User: The target is the cell division protein ZapA from Pseudomonadota.

Target sequence: MNEQVVELQVRDRKFIFKIPYSDYLPFKEAEKRVIELIEEINPPEDKLDYGFVYCALKLAIENNKLQENTISEANETEKQIHNLTEKLEIFLNQ

Starting minibinder: MDDDDDDDDRRRRANNLAMYIAAAVFLPFFSGDDDGTTVIDIDKSRSAEEAVKAAVRMLRDRL

Predicted complex (target, then binder):
């Protein structure tokens, strides 16, 4: 019924999201998780976009573990995600 | 025990949103600049899985 506008700020970037009211608490937890991952990888500012992709891939791997059937059915996609995640980690630490 | 189940569901919802957020933020970096401010409507956007797949495809071409 109600939507809310929330802001995500990472470094100098602001991202505005429109979410259902019921997603507010999950969104705040997701925001914290994304910020923690970005701080962990600590990408240079010119590679911040790759840092966000790294976060998305890491979270996709975790999400697949929570959905057992997805892991079993998507082996090729999961392998691509793991491979890209490793390449990104190396790329971001250069 | 019921608390543990609620924690897992809450964590799954938050993880799914975090995955979507990270992927949705990534896409504007390639499409263009909008004064550094991007408005994303989760209800009208792709699912989290579709957003991640798009990011994987774009990244494969770059790496």
């Amino acid at each position: 019924m109600n939507e809310q506008v929330v802001e995500l700020q990472v470094r100098d970037r602001k991202f505005i999201f429109k979410i259902p009211y019921s997603d507010y608490l999950p969104f705040k937890e997701a925001e914290k998780r994304v910020i923690e991952l970005i701080e962990e990888i600590n990408p240079p500012e010119d590679k911040l976009d790759y840092g966000f992709v790294y976060c998305a891939l890491k979270l996709a791997i975790e999400n697949n573990k929570l959905q057992e059937n997805t892991i079993s059915e998507a082996n090729e996609t999961e392998k691509q995600i793991h491979n890209l995640t490793e390449k990104l980690e190396i790329f971001l630490n250069q | 025990m019921d608390d543990d189940d609620d924690d897992d569901d809450r964590r799954r919802r938050a993880n799914n949103l975090a995955m979507y957020i990270a992927a949705a933020v990534f896409l504007p970096f390639f499409s263009g600049d909008d004064d550094g401010t991007t408005v994303i409507d989760i209800d009208k956007s792709r699912s989290a899985e579709e957003a991640v797949k798009a990011a994987v495809r774009m990244l494969r071409d770059r790496l």

Advisor: All structures here, and all verdicts on whether binding rises, falls or holds, are computed rather than measured.

User: What does M19W+F29T+D43V do to the binder?

Advisor: Predicted binding is weaker. Originally, binder Met19 rests against target Leu59 and Ala60, binder Phe29 against target Arg13, Phe15, Asp49 and Phe52, and binder Asp43 against target Pro20. The variant cannot be placed reliably, so its contacts are unknown. Tryptophan may crowd its site, or threonine may cover too little surface. The starting sequence remains the working design.

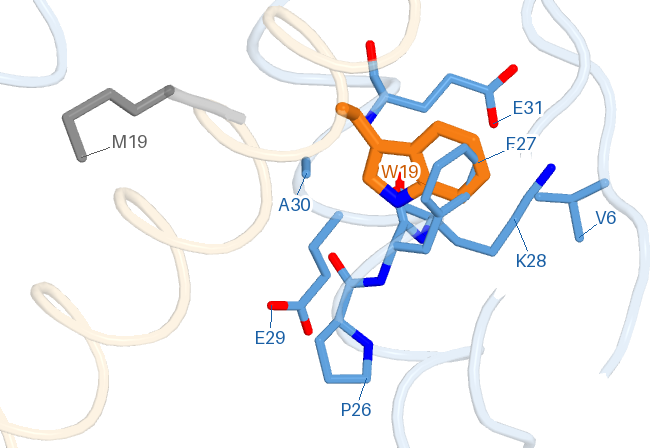
M19W overlaid on the earlier pose, with the old side chain in gray, the new in orange, and target residues including Pro26, Phe27 and Ala30 in blue. In every panel, a dashed line is a polar contact in that particular model; the text counts only contacts that most of the models share.

User: How about F26L+V39A+R60K?

Advisor: Predicted binding is about the same, so the working design stays. Binder Leu26 keeps the phenylalanine's contacts with target Asp49 and Val53 and adds Phe52. Binder Ala39 and Lys60 only graze target Ile16 and Leu84, respectively, which their predecessors lean on. Elsewhere a backbone hydrogen bond appears and a salt bridge disappears, so gains and losses may cancel.

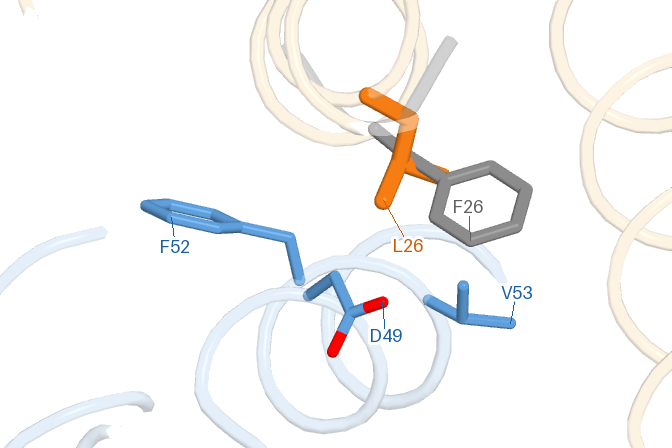
F26L beside target Asp49, Phe52 and Val53.

User: And D43E?

Advisor: It makes little difference to predicted binding and is not kept. This binder loop residue loses its contact with target Pro20, and the longer glutamate still holds a negative charge near target Glu3, so any repulsion probably persists.

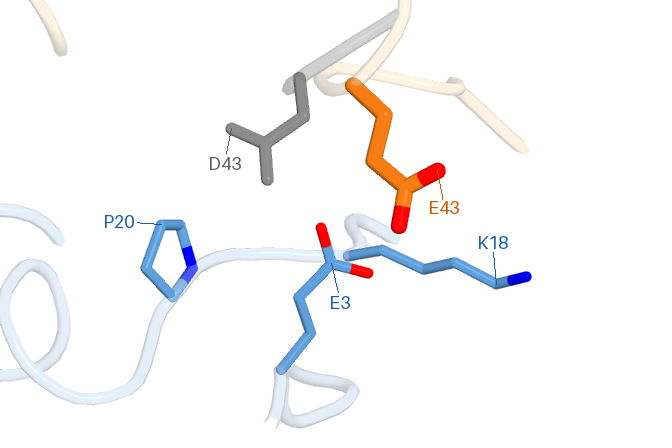
D43E with target Glu3, Lys18 and Pro20.

User: What happens with A18K+M19Q+A23F?

Advisor: The variant is predicted to bind more weakly and is set aside. In the binder's first helix, Ala18 sits against target Ala30 and Leu59, Met19 meets target Leu59 and Ala60, and Ala23 skims target Ala56. No dependable new pose emerges. Adding charge, polarity and bulk to this close, nonpolar face could disrupt it, but no single mutation can be blamed.

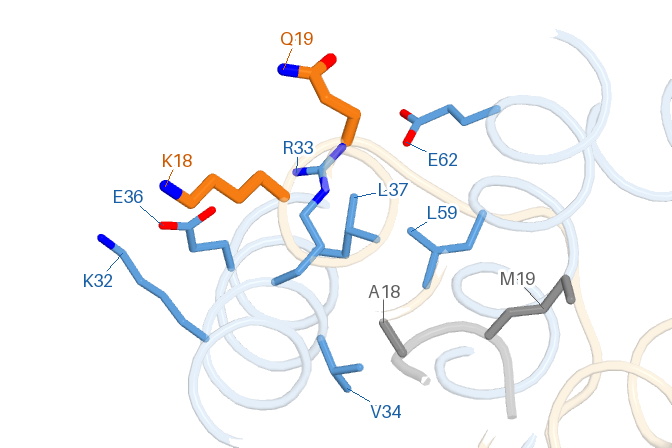
A18K+M19Q overlaid on the earlier pose, near target Arg33, Val34, Leu37 and Leu59.

User: What about N15Q+V25I+V52F?

Advisor: Predicted binding holds roughly steady, and the working design is unchanged. Binder Ile25 adds target Leu8 to its contacts with Phe15 and Phe52. In the binder's second helix, the new phenylalanine engages target Ala56, Leu57, Ala60 and Ile81, where valine makes only faint contact. Binder Gln15 reaches target Leu66 but gives up asparagine's hydrogen bond to the target Leu59 backbone, possibly offsetting the added packing.

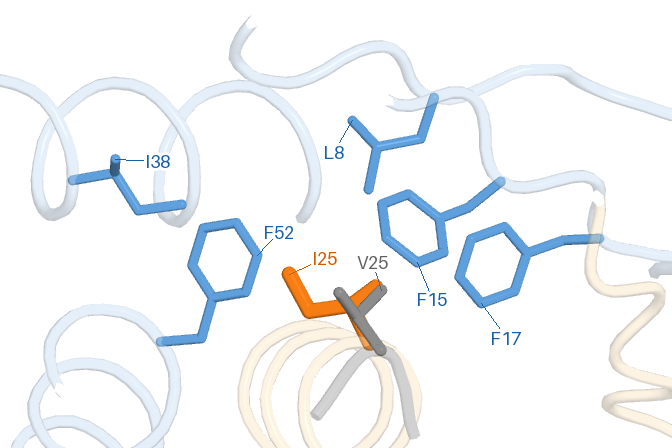
V25I among target Leu8, Phe15, Phe17 and Phe52.

User: How does V25I+D35P+G36S fare?

Advisor: Predicted binding is stronger, and this becomes the working design. Binder Ile25, a carbon larger than valine, touches target Phe17 as well as Phe15 and Phe52. In the binder's loop, Pro35 and Ser36 both settle against target Phe15, whereas the aspartate has no lasting partner and the glycine just brushes target Lys14. Binder Asn16 also gains a hydrogen bond to target Asn63, though binder Thr38 loses its backbone bond to target Ile16.

Better coverage of the aromatic patch is a plausible cause, perhaps helped by proline stiffening the loop. V25I also appears in the previous, neutral variant, so it cannot simply take the credit.

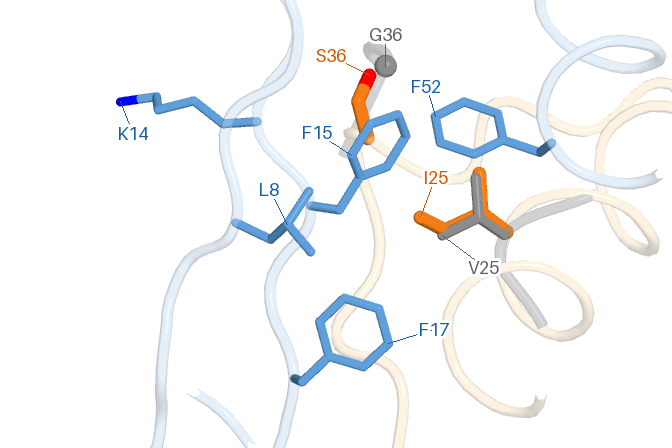
V25I+G36S with target Lys14, Phe15, Phe17 and Phe52.

User: What does D5E do?

Advisor: It leaves predicted binding essentially unchanged and is not adopted. Neither acid makes steady contact with the target from this spot early in the binder's first helix.

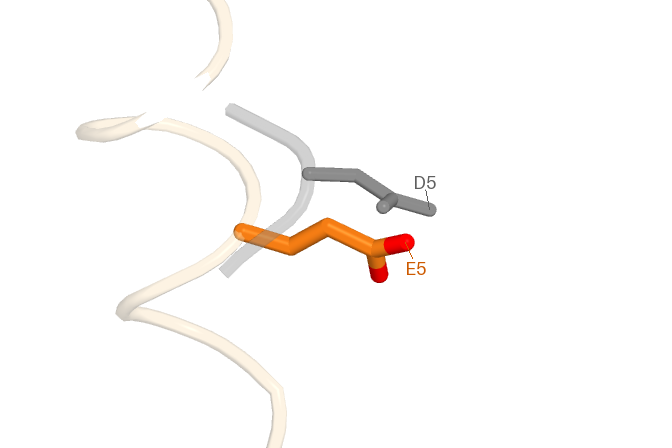
D5E, with no target residue close enough to draw.

User: And D41A?

Advisor: Binding is predicted to stay about level, so Asp41 remains in the binder's loop. Alanine removes a negative charge near target Glu3 and lightly touches target Lys18. That repulsion apparently costs little.

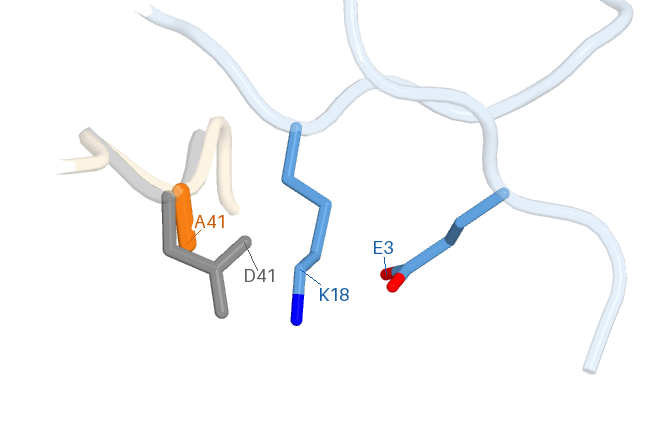
D41A near target Glu3 and Lys18.

User: What comes of N15E+M19W+L59I?

Advisor: Predicted binding is far weaker, and the variant is dropped. In the working design, binder Asn15 hydrogen-bonds to target Asn63, binder Met19 lies on target Leu59 and Ala60, and the binder's own Leu59 meets target Tyr50, Val53 and Leu84. The new arrangement is too uncertain to read. Added charge, a bulky ring or altered branching could each disturb these sites.

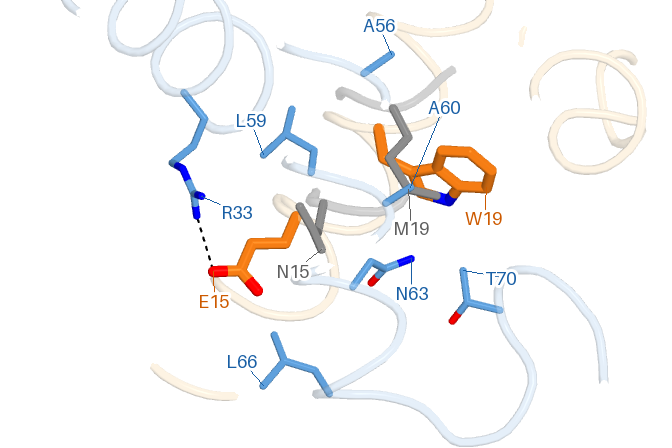
N15E+M19W near target Arg33, Leu59, Ala60 and Asn63.

User: How about I25L+F29N+D41L?

Advisor: This gives much weaker predicted binding, with no trustworthy pose, so the working design stands. Binder Ile25 normally fits among target Phe15, Phe17 and Phe52, and binder Phe29 lies against target Arg13 and Asp49. Since binder position 41 tolerates alanine, losing the ring at 29 or reshaping 25 seems the likelier cause, though neither is isolated.

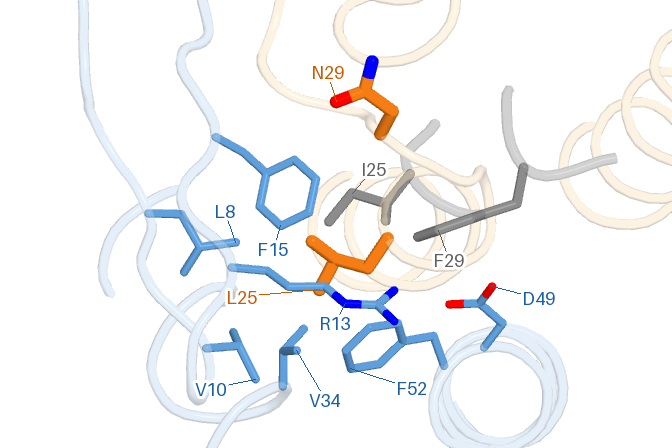
I25L+F29N with target Arg13, Phe15, Asp49 and Phe52.

User: And R11A+M19W+A55F?

Advisor: Far weaker binding is predicted, and nothing carries forward. Alanine cannot keep binder Arg11's salt bridge to target Glu62, and phenylalanine adds bulk where binder Ala55 just reaches target Val53. The new contacts cannot be assigned. Every variant containing M19W has lost ground, suggesting that tryptophan fits poorly against target Leu59 and Ala60, although other mutations always accompany it.

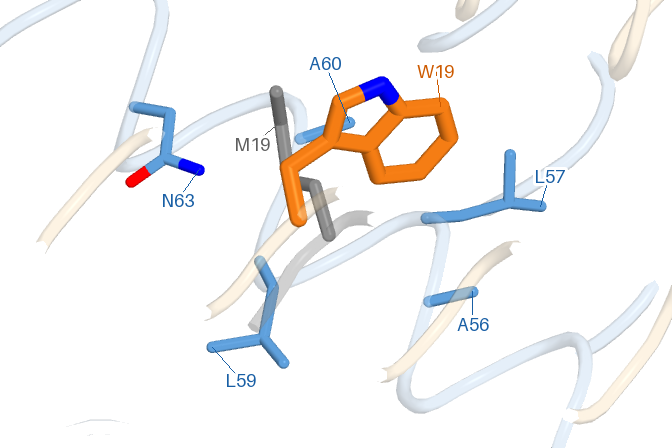
M19W beside target Ala56, Leu59, Ala60 and Asn63.

User: What does A22M do?

Advisor: Predicted binding hardly moves, so the binder keeps Ala22. Methionine retains contact with target Cys55 and Ala56 and extends to Val34, Leu37, Ile38 and Phe52. Meanwhile, binder Asn16 loses its hydrogen bond to target Asn63, and binder Phe30 and Ser36 part from target Tyr50 and Phe15. There is room here, but filling it may shift other parts of the interface.

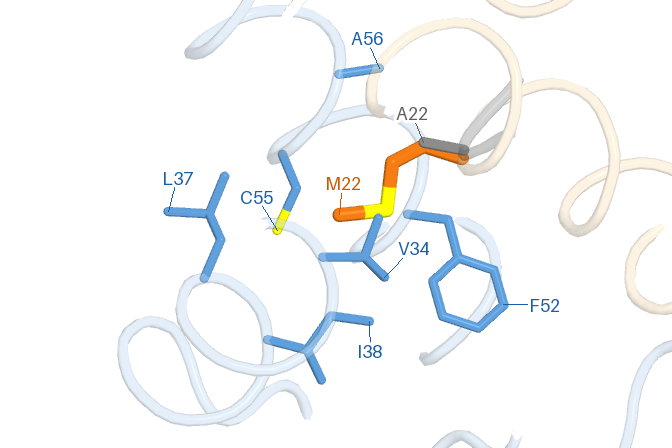
A22M among target Val34, Leu37, Ile38, Phe52, Cys55 and Ala56.

User: What about L17H?

Advisor: This mutation alone makes predicted binding far weaker, and it is discarded. Binder Leu17, in the first helix, covers target Pro26, Phe27 and Ala30. Histidine yields no reliable complex to inspect, but its flat, polar ring is probably a poor match for that nonpolar patch.

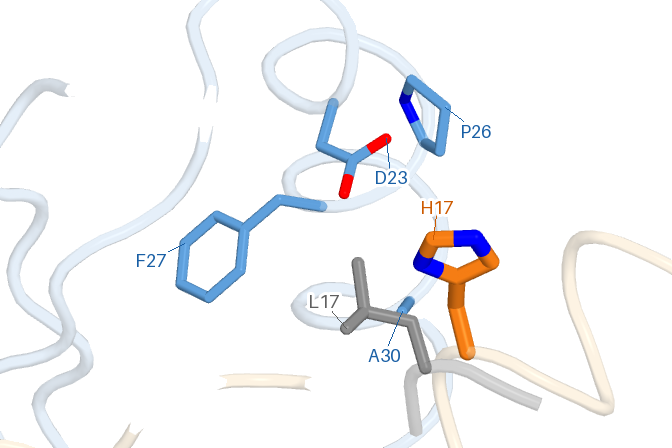
L17H with target Asp23, Pro26, Phe27 and Ala30.

User: And M19G?

Advisor: Predicted binding is much the same, and the working design keeps methionine. Glycine gives up the side chain lying on target Leu59 and Ala60, leaving only slight contact with target Ala56 and Leu59. Methionine therefore seems to contribute little overall, despite sitting in the interface.

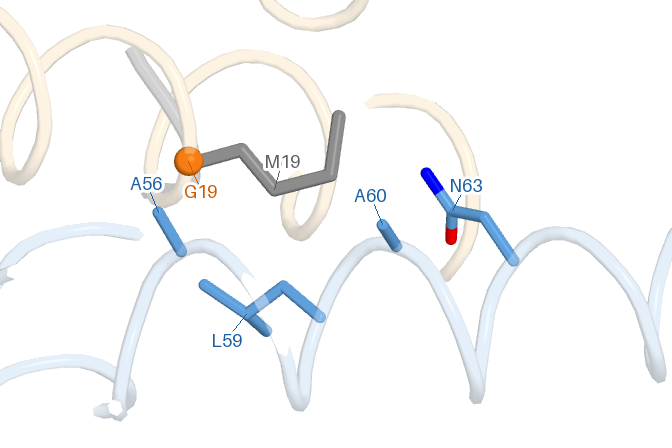
M19G near target Ala56, Leu59, Ala60 and Asn63.

User: How does F29Y fare?

Advisor: Stronger binding is predicted, and Tyr29 joins the working design. Phenylalanine at this binder position rests against target Arg13 and Asp49. Tyrosine stays against Asp49, touches target Phe15 and hydrogen-bonds to Arg13. A ring tipped with a hydroxyl plausibly suits this boundary between aromatic and charged target residues.

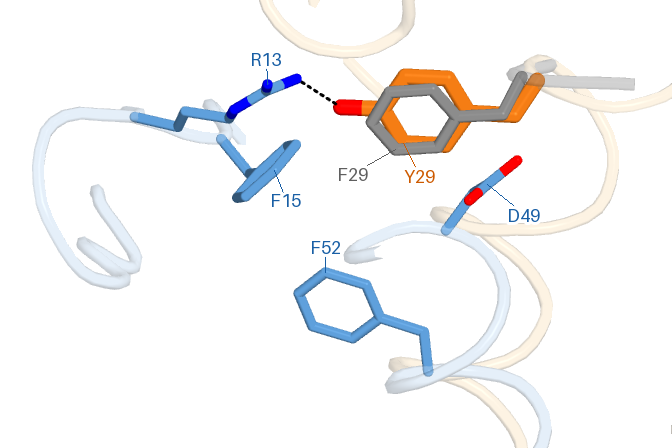
F29Y with target Arg13, Phe15, Asp49 and Phe52.

User: What does F26L do by itself?

Advisor: Predicted binding becomes far weaker, so the binder retains Phe26. Leucine still meets target Phe52 and Val53 and even adds Asp49, but its neighbors suffer: binder Tyr29 loses target Phe15, and binder Phe30 loses target Asp49 and Tyr50. The ring may brace these aromatic neighbors. The earlier variant containing F26L is neutral, so the cost seems to depend on the surrounding sequence.

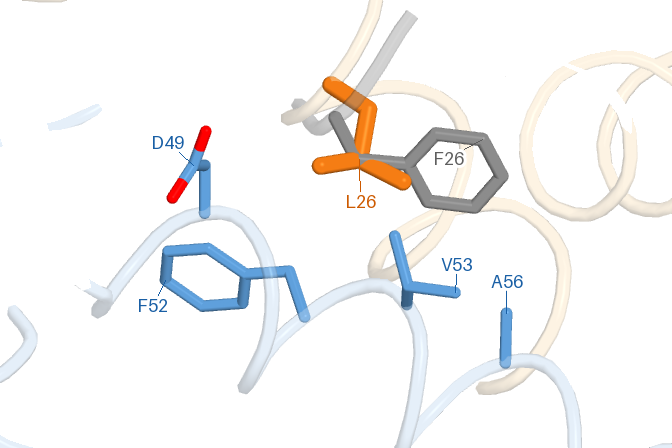
F26L beside target Asp49, Phe52, Val53 and Ala56.

User: What happens with M19I+T37R+M58A?

Advisor: Predicted binding is far stronger, making this the working design. Binder Ile19 keeps methionine's contacts with target Ala56, Leu59 and Ala60 but leaves target Asn63, against which binder Arg12 and Asn15 now settle. Binder Ala22 shifts from target Ala56 to Phe52. Binder positions 37, in the loop, and 58, in the second helix, have no stable target partner before or after.

The more compact isoleucine may let the first helix seat better, but the other mutations could act indirectly, and the contacts do not fully explain so large a gain.

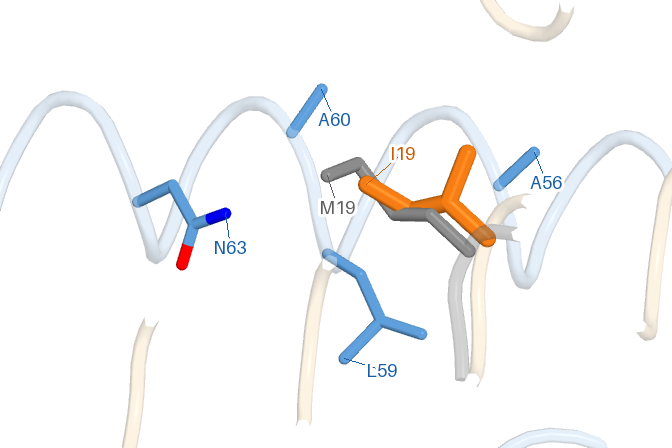
M19I with target Ala56, Leu59, Ala60 and Asn63.

User: And R11Y+L59G+L63Q?

Advisor: The prediction is much weaker binding, so the working design stays. Binder Arg11 forms a salt bridge with target Glu62, binder Leu59 nestles among target Tyr50, Val53, Leu84 and Leu88, and binder Leu63 meets target Lys87, Leu88 and Phe91. The variant's placement is unresolved. Removing both leucines probably strips away hydrophobic packing, while glycine may loosen the helix and tyrosine cannot keep the salt bridge. Their separate effects are unknown.

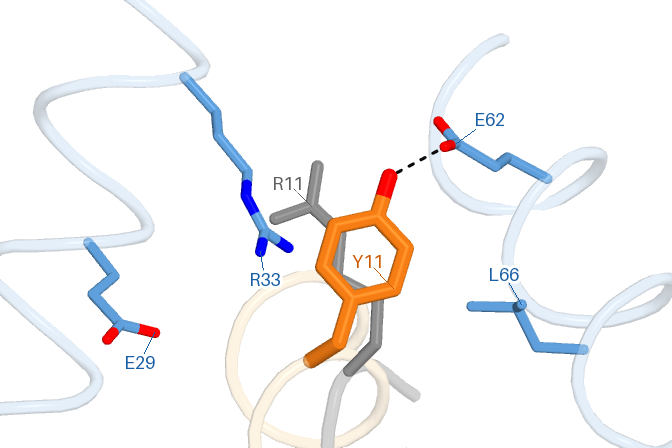
R11Y near target Glu29, Arg33, Glu62 and Leu66.

User: Which design is best overall?

Advisor: The one carrying M19I+V25I+F29Y+D35P+G36S+T37R+M58A, whose predicted binding is far stronger than that of the starting design.

Final sequence: MDDDDDDDDRRRRANNLAIYIAAAIFLPYFSGDDPSRTVIDIDKSRSAEEAVKAAVRALRDRL

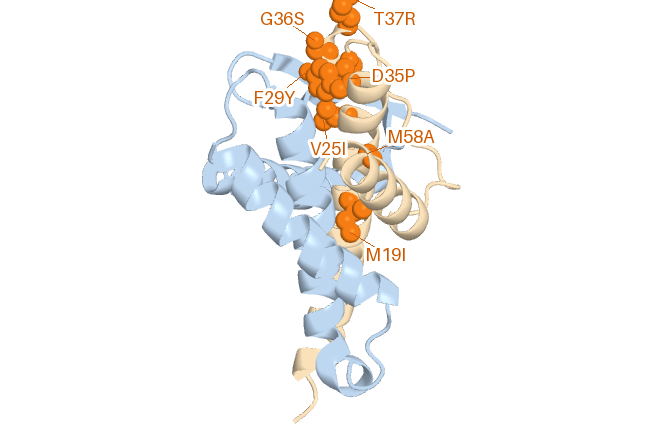
The final complex, with the target in pale blue, the binder in pale orange and the side chains that differ from the start as orange spheres.

User: What does this target want from a binder?

Advisor: The predictions favor a closely fitted, nonpolar face on the binder's first helix: Leu17 on target Pro26 and Ala30, Ile19 on target Ala56, Leu59 and Ala60, and Ile25 among target Phe15, Phe17 and Phe52. Further along, they favor aromatic binder residues, with Phe26 against target Phe52 and Val53 and Tyr29 hydrogen-bonding to target Arg13. Single mutations support binder Leu17, Phe26 and Tyr29, while the isoleucines are supported only in combinations.

Around that core, binder Pro35 and Ser36 cover target Phe15, binder Ile40 and Ile42 form backbone hydrogen bonds with the target strand at Ile16 and Lys18, and binder Asn15 and Asn16 bond to target Asn63. Binder Leu59 and Leu63 supply hydrophobic contact around target Leu88.

The predictions argue against histidine at binder position 17 and leucine at 26 in this setting. Less directly, they disfavor tryptophan at 19, small polar residues at 29 and loss of the C-terminal leucines. Adjusting the acids at 5, 41 and 43 changes little, and extra contacts, as with methionine at 22, need not help when others are lost.